Nanobody edits against ketosteroid isomerase

Target, ketosteroid isomerase from the Bacteroidota/Chlorobiota group: MCIRDRYMTVALGCDFGKMRQMVHQQYSYTGGDGQRREGPEVSTQTAEMYTNAFPDLKFEIKRMHSIGDTVVTEFIAHGTHRGELMGIEPTNRMVSVPVCNITEFRDEKIYSEREYFDNLLLMQQLGVEVGHAHA

Starting nanobody, numbered sequentially along the chain: QVQLQESGGGLVQPGGSLRLSCAASGSNIRLSYRGWYRQDPGKGRELVALIYDDGILLYAGSVKGRFTISRDNAKNTVYLEMSSLKPEDTAVYYCNAAYYEGFFVKERFWGQGTQVTVSS

Predicted complex (target, then binder):
């Protein structure tokens, strides 16, 4: 609980050096695209992506549950789209997206994060619709 | 250096159709996405459609169901099929391409723009 809360605060403050110290060398992240990415650098790259896109990003924590080495955090991510996000130039639209984050700890460090949120909701709030090319 | 060549703009009546093309040439850089933005004088640049290397498509909500982006990888060309055109679609349409380094666009490329005018 304290470690997870501190990690979120450090990430929002863009202290990527401290973030790197808090994650395991075998850290992995799975986010909105469902793709697992490995390496401690992914933690800071992910945080940099979102804080650049939403410089006023803040988290409204709704629930936090701990079971063993796992913490489940339900929160609302709030922000204004003022920087590039995955090729989408700033729309200046506000977003509020419910997120469920599953954080697993190993050796008193963050070993993995899996984030679940409705990426279509995010895109709709940005004024964008999502589809797939048919090969 | 990637170069983008646009074609297909013009004058069309409301309800009409146009097809924009954008051919990419130059350096053998794998592009992460390609697509179209548009700009009307006195307004900001607006996303129209993007197609990502993995096949994900994005559309502005204002063009959903009327515009279709597609690609021909053998020709390094992306297309924008525009149908049911409205006067508010009048703009300069810019072909856009980019590639990522990490999570950020490392380089972004733009075409010269092609005018689409929808008026009766």
């Amino acid at each position: 609980m304290c470690i997870r809360d501190r990690y979120m605060t450090v990430a929002l403050g863009c202290d990527f050096g401290k973030m790197r110290q808090m994650v395991h060398q075998q850290y992995s992240y799975t986010g909105g695209d469902g793709q697992r990415r490995e390496g401690p650098e992914v933690s800071t790259q992910t945080a940099e992506m979102y804080t650049n896109a939403f410089p006023d990003l803040k988290f409204e924590i709704k629930r936090m549950h701990s079971i063993g080495d796992t913490v489940v955090t339900e929160f609302i991510a709030h922000g204004t789209h003022r920087g590039e996000l995955m090729g989408i130039e700033p729309t200046n639209r506000m977003v509020s997206v419910p997120v469920c984050n599953i954080t697993e700890f190993r050796d008193e460090k963050i070993y993995s994060e899996r984030e679940y949120f409705d990426n279509l909701l995010l895109m709709q709030q940005l004024g964008v619709e999502v589809g797939h090319a048919h090969a | 250096q990637v170069q983008l060549q646009e074609s297909g703009g013009g004058l069309v009546q409301p309800g009409g159709s146009l097809r924009l093309s954008c051919a990419a040439s130059g350096s053998n850089i794998r592009l992460s996405y390609r697509g179209w933005y548009r700009q009307d004088p006195g307004k900001g640049r607006e996303l129209v459609a993007l197609i990502y290397d993995d096949g994900i498509l994005l559309y502005a909500g204002s063009v959903k169901g009327r515009f279709t982006i597609s690609r021909d990888n053998a020709k390094n060309t992306v297309y924008l099929e525009m149908s049911s055109l409205k006067p508010e679609d009048t703009a300069v349409y810019y072909c856009n391409a980019a590639y990522y380094e990490g999570f950020f666009v490392k380089e972004r490329f733009w075409g010269q723009g092609t005018q689409v005018t929808v008026s009766s």

All structures and binding effects here were computed, and only experiments could confirm them.

1. The first mutant changed the nanobody's arginine 34 to methionine and valine 105 to arginine. Arg34 had no steady contact, while Val105 in CDR3 rested against target Glu84. Predicted binding was much stronger, and this became the parent sequence. Arg105 formed a salt bridge with Glu84, and binder Tyr100 gained hydrogen bonds to Glu84 and the Gly87 backbone. Charge pairing probably helped, though Met34, still without contacts, may have contributed.

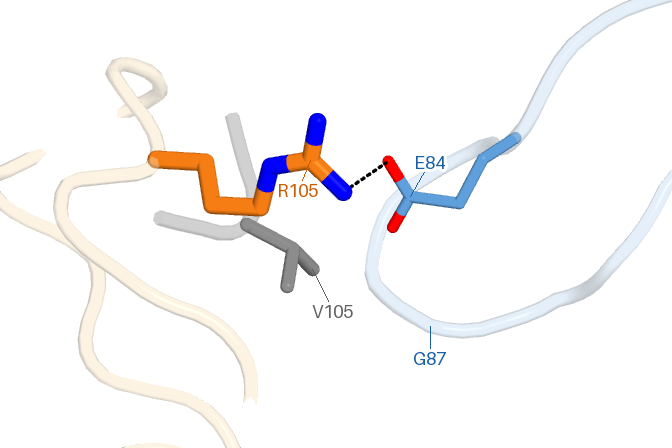
Valine 105 to arginine near target Glu84 and Gly87, with the old side chain gray, the new one orange and target residues blue. Throughout, dashed lines are the polar contacts of just the one model drawn; the text goes by what most predictions agree on, which may be fewer bonds.

2. Next came asparagine 28 to threonine, at a CDR1 position without contacts, and arginine 105 to glutamate, at the bridge to target Glu84. The mutant came out behind in the prediction. Thr28 engaged nothing, and Glu105 placed a negative charge beside Glu84, suggesting repulsion.

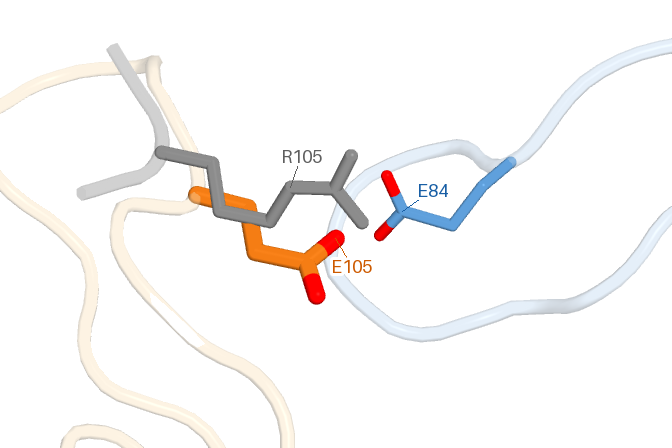
Arginine 105 to glutamate beside target Glu84.

3. In CDR2, leucine 58 to glutamine was paired with tyrosine 59 to aspartate. Leu58 had nestled against target Ile88, Val128 and Val130, and Tyr59 had shared a backbone hydrogen bond with Glu129. This was a far poorer predicted binder. It could not be placed reliably, so its contacts were unknown, but polar glutamine would plausibly suit that hydrophobic patch badly.

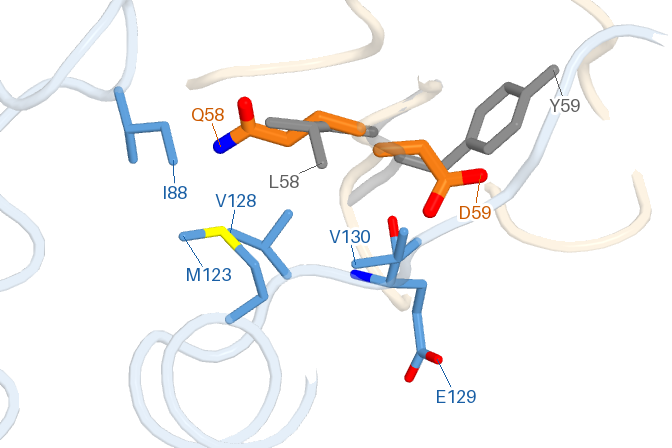
Leucine 58 to glutamine and tyrosine 59 to aspartate, laid onto the parent's pose near target Ile88, Val128, Glu129 and Val130.

4. This mutant combined tyrosine 33 to serine with leucine 58 to valine. Tyr33 in CDR1 had covered target Gly87, and Leu58 the hydrophobic patch. The edits were predicted to destabilize the complex greatly. Ser33 lost its contact and Val58 reached only Val128, so both side chains were probably too short.

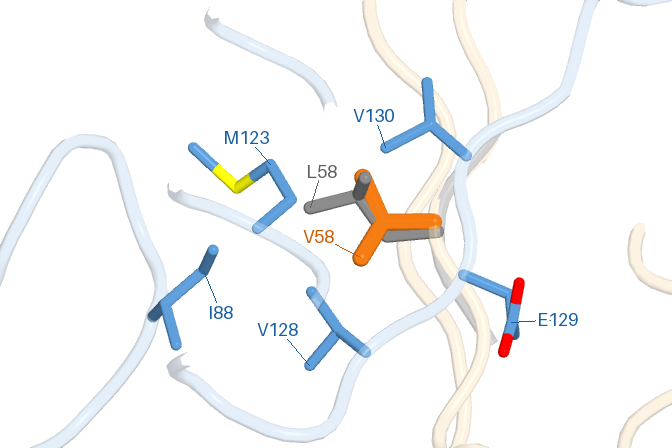
Leucine 58 to valine near target Ile88, Val128 and Val130.

5. Glycine 55 to aspartate and tyrosine 59 to asparagine altered CDR2 residues whose backbones bonded to target Ala133 and Glu129, respectively. Predicted binding was about the same, and the parent sequence stayed. Both hydrogen bonds survived, and Asp55 also leaned on Ala133. The tolerance likely arose because these bonds need no particular side chain.

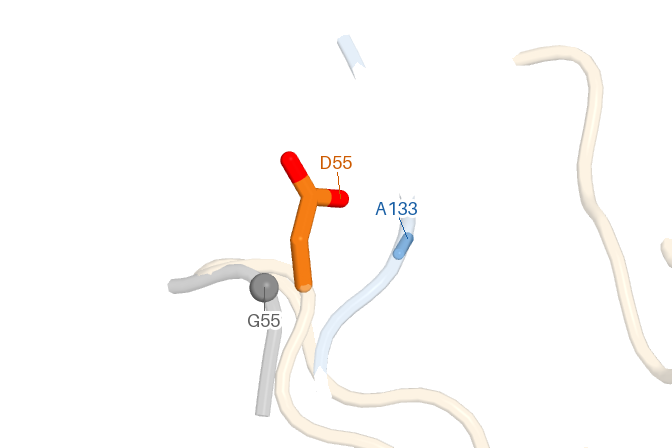
Glycine 55 to aspartate beside target Ala133.

6. The edits were isoleucine 56 to phenylalanine and phenylalanine 103 to tyrosine. Ile56 had only grazed target residues 130 to 132, while Phe103 in CDR3 lay against target Tyr29, Arg37 and Met49. The mutant came out roughly level in the prediction and was not kept. Phe56 met Val130, and Tyr103 added Gln45, Thr46 and a hydrogen bond to Arg37, but these extra contacts brought no evident gain.

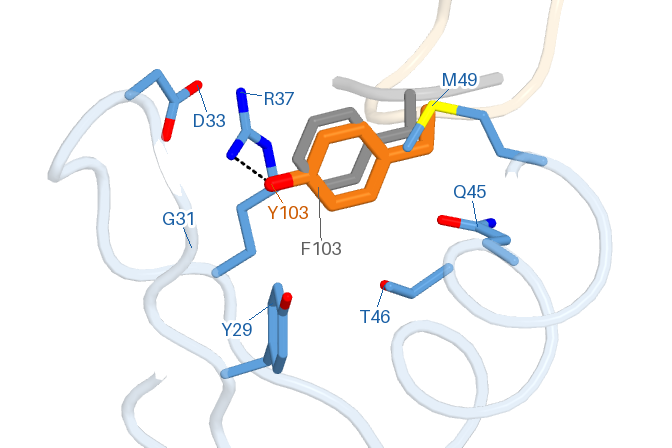
Phenylalanine 103 to tyrosine among target Tyr29, Arg37, Gln45, Thr46 and Met49.

7. Leucine 57 to isoleucine came with phenylalanine 103 to histidine. Leu57 had run along target residues 131 to 133, bonding to the Gly131 backbone, and Phe103 had touched Tyr29, Arg37 and Met49. Predicted binding hardly changed, so the parent sequence remained. Ile57 kept the bond but lost Ala133, and His103 contacted Arg37, Gln45, Thr46 and Met49, suggesting that another ring could serve there.

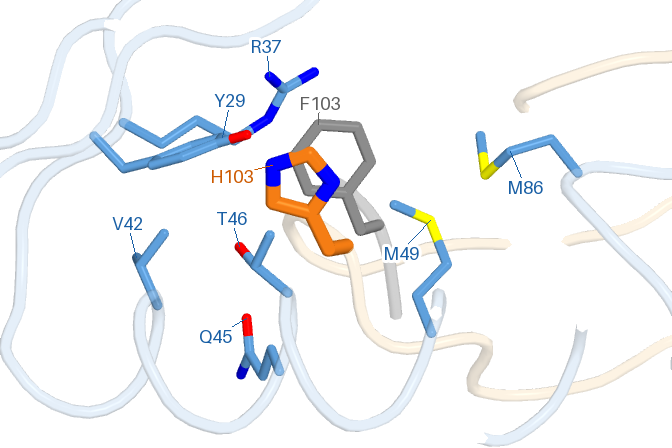
Phenylalanine 103 to histidine among target Arg37, Gln45, Thr46 and Met49.

8. Aspartate 54 to asparagine, at a CDR2 position without contacts, accompanied phenylalanine 103 to aspartate, at the ring beside target Arg37 and Met49. The result was a poorer predicted binder. Asn54 stayed free, Asp103 only brushed Arg37, Val42 and Gln45, and binder Tyr100 lost its hold on Glu84 and Met86. A small carboxylate probably could not replace the ring's surface.

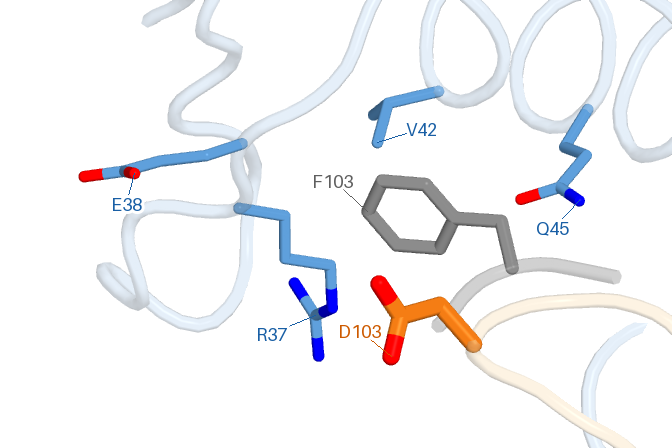
Phenylalanine 103 to aspartate near target Arg37, Val42 and Gln45, with the parent laid onto the mutant's pose.

9. This mutant changed arginine 30 to proline and arginine 108 to tyrosine. Arg30 in CDR1 had no steady partner, while Arg108 in CDR3 formed a salt bridge with target Glu89. It came out ahead in the prediction and became the parent sequence. Neither new residue held the target, but binder Arg105 now bridged both Glu84 and Glu89, and binder Gly61 bonded to the Gly127 backbone. One arginine may have served this acidic pair better than two, or proline may have stiffened CDR1.

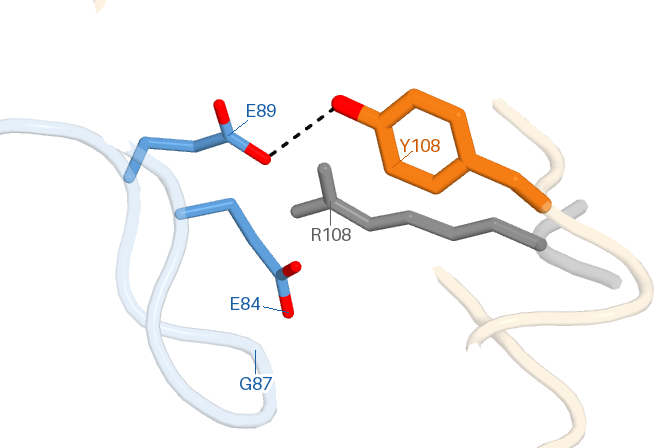
Arginine 108 to tyrosine near target Glu84, Gly87 and Glu89.

10. Aspartate 54 to asparagine was combined with tyrosine 108 to arginine, changing residues that lacked steady contacts. Predicted binding was weaker. Asn54 skimmed target His132, and Arg108 bonded to Glu89 and the Gly87 backbone, but the binder's Gly61 bond and CDR3 contacts with Gln45 disappeared. The restored salt bridge may have come at the cost of fit elsewhere.

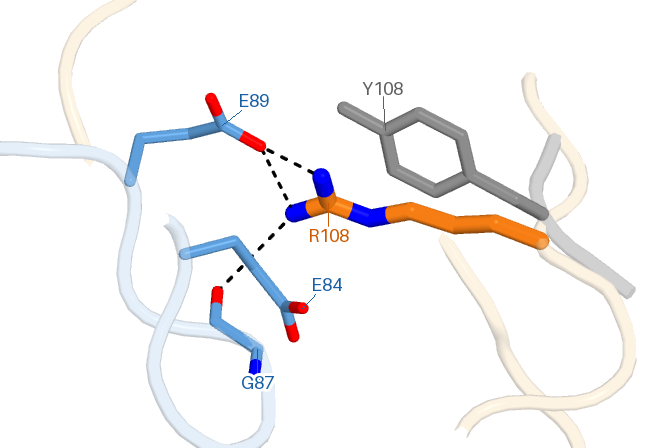
Tyrosine 108 to arginine near target Glu84, Gly87 and Glu89.

11. Here phenylalanine 103 to histidine joined tyrosine 108 to arginine. Phe103 had contacted target Arg37, Gln45, Thr46 and Met49, and Tyr108 had no partner. The pair was predicted to destabilize the complex. His103 lost Arg37 but hydrogen-bonded to Thr46, while Arg108 took Glu89 from Arg105 and the Gly61 bond vanished again. Since histidine had been tolerated earlier, Arg108 was the likelier cause.

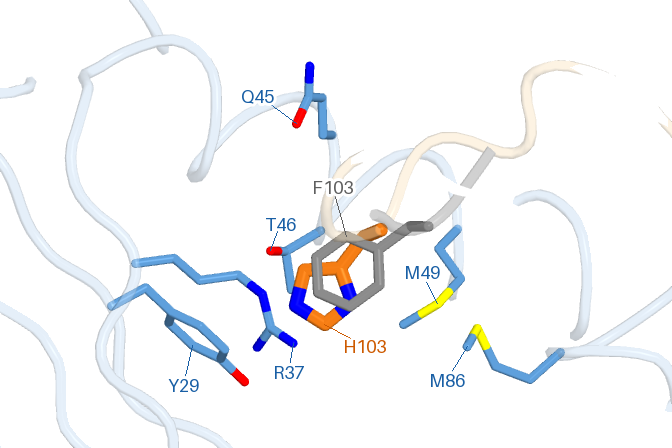
Phenylalanine 103 to histidine near target Arg37, Gln45, Thr46 and Met49.

12. The edits were tyrosine 52 to arginine and leucine 57 to phenylalanine, both in CDR2. Tyr52 had hydrogen-bonded to the target's Met86 backbone, and Leu57 had lined residues 131 to 133. The mutant fell far behind in the prediction. Phe57 preserved its contacts, but Arg52 scarcely reached Met86, and binder Gly55 and Tyr100 lost Ala133 and Met86, respectively. Losing Tyr52 seemed the likelier problem.

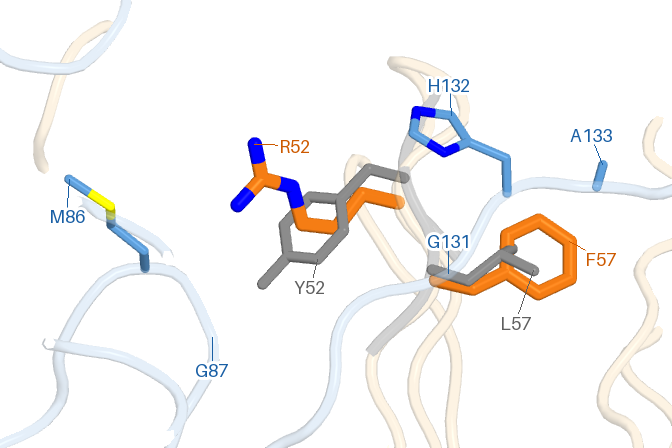
Tyrosine 52 to arginine and leucine 57 to phenylalanine near target Met86, Gly87 and residues 131 to 133.

13. Tyrosine 100 to phenylalanine was paired with arginine 105 to asparagine. Tyr100 had touched target Met86 and bonded to Glu84 and Gly87, while Arg105 bridged Glu84 and Glu89. Predicted binding was far weaker, and no dependable binding geometry emerged. Removing both the hydroxyl and the positive charge presumably left this acidic loop poorly matched.

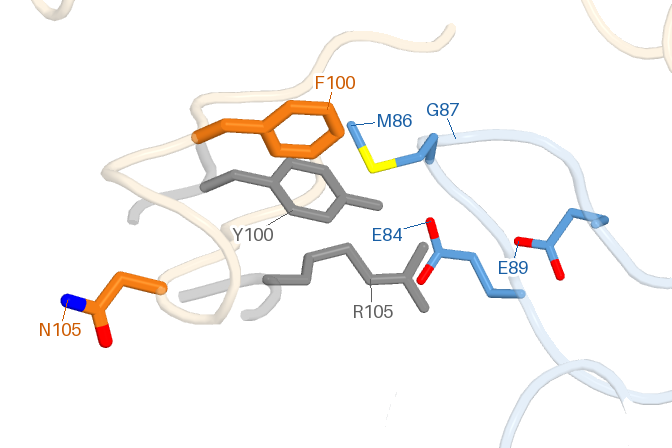
Tyrosine 100 to phenylalanine and arginine 105 to asparagine near target Glu84, Met86, Gly87 and Glu89.

14. Leucine 57 to tyrosine came with phenylalanine 103 to aspartate. Leu57 had followed target residues 131 to 133, and Phe103 had spanned Arg37, Gln45, Thr46 and Met49. This was a much poorer predicted binder. Tyr57 kept its contacts, while Asp103 formed a salt bridge with Arg37 but lost Gln45 and Thr46. Charge apparently could not substitute for the ring, although a bulkier residue 57 may also have hurt.

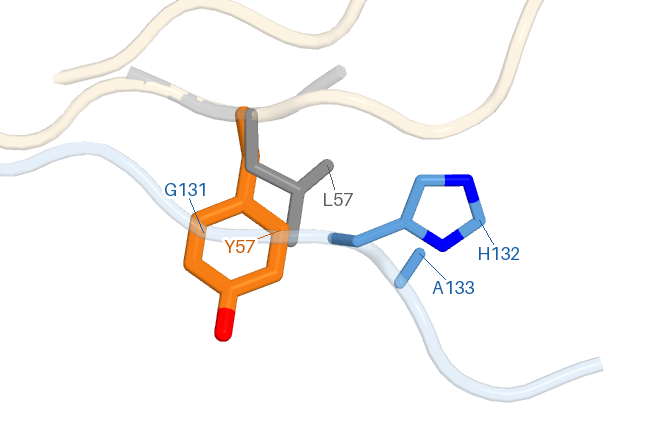
Leucine 57 to tyrosine along target Gly131, His132 and Ala133.

15. This mutant changed glycine 55 to tyrosine and leucine 58 to isoleucine. Gly55 had bonded to the target's Ala133 backbone, and Leu58 had touched Ile88, Val128 and Val130. It came out behind in the prediction. Tyr55 kept the bond and reached Ala135, but Ile58 retained only Ile88, suggesting that the patch needed leucine's shape as well as its hydrophobicity.

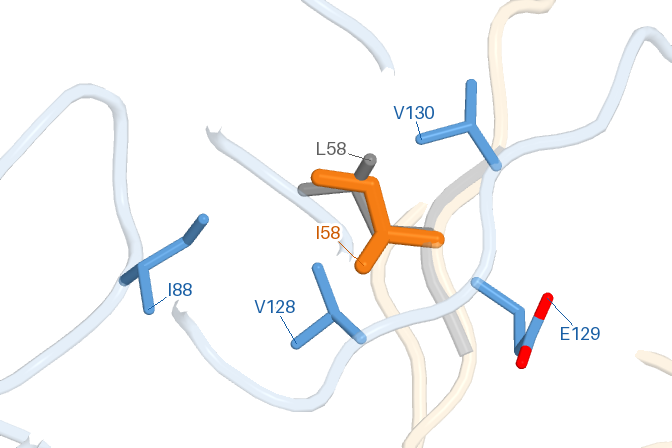
Leucine 58 to isoleucine near target Ile88, Val128 and Val130.

The best design was mutant 9, carrying Pro30, Met34, Arg105 and Tyr108. It was a far better predicted binder than the start, with moderate confidence in its modelled interface.

Final sequence: QVQLQESGGGLVQPGGSLRLSCAASGSNIPLSYMGWYRQDPGKGRELVALIYDDGILLYAGSVKGRFTISRDNAKNTVYLEMSSLKPEDTAVYYCNAAYYEGFFRKEYFWGQGTQVTVSS

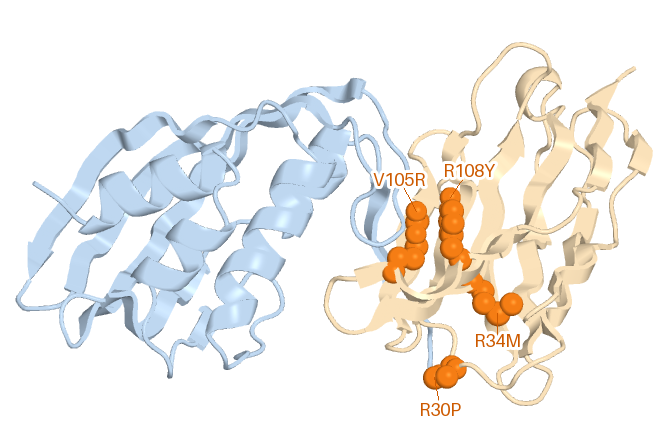
The final complex, with the target pale blue, the binder pale orange and side chains that differ from the start as orange spheres.

Edits always came in pairs, so single-residue preferences remained inferences. At the target's loop from Glu84 to Glu89, the predictions favored arginine at binder position 105, supported by tyrosines at 33, 37, 52 and 100. They also favored leucine at 58 against target Ile88, Val128 and Val130, and a ring at 103 against Arg37 and the helix bearing Gln45, Thr46 and Met49. Binder positions 55, 57 and 59 supplied backbone hydrogen bonds and tolerated some side-chain changes. The predictions argued against acids at 103 or 105, shorter, beta-branched or polar residues at 58, replacing the tyrosines tested at 33, 52 and 100, and restoring arginine at 108.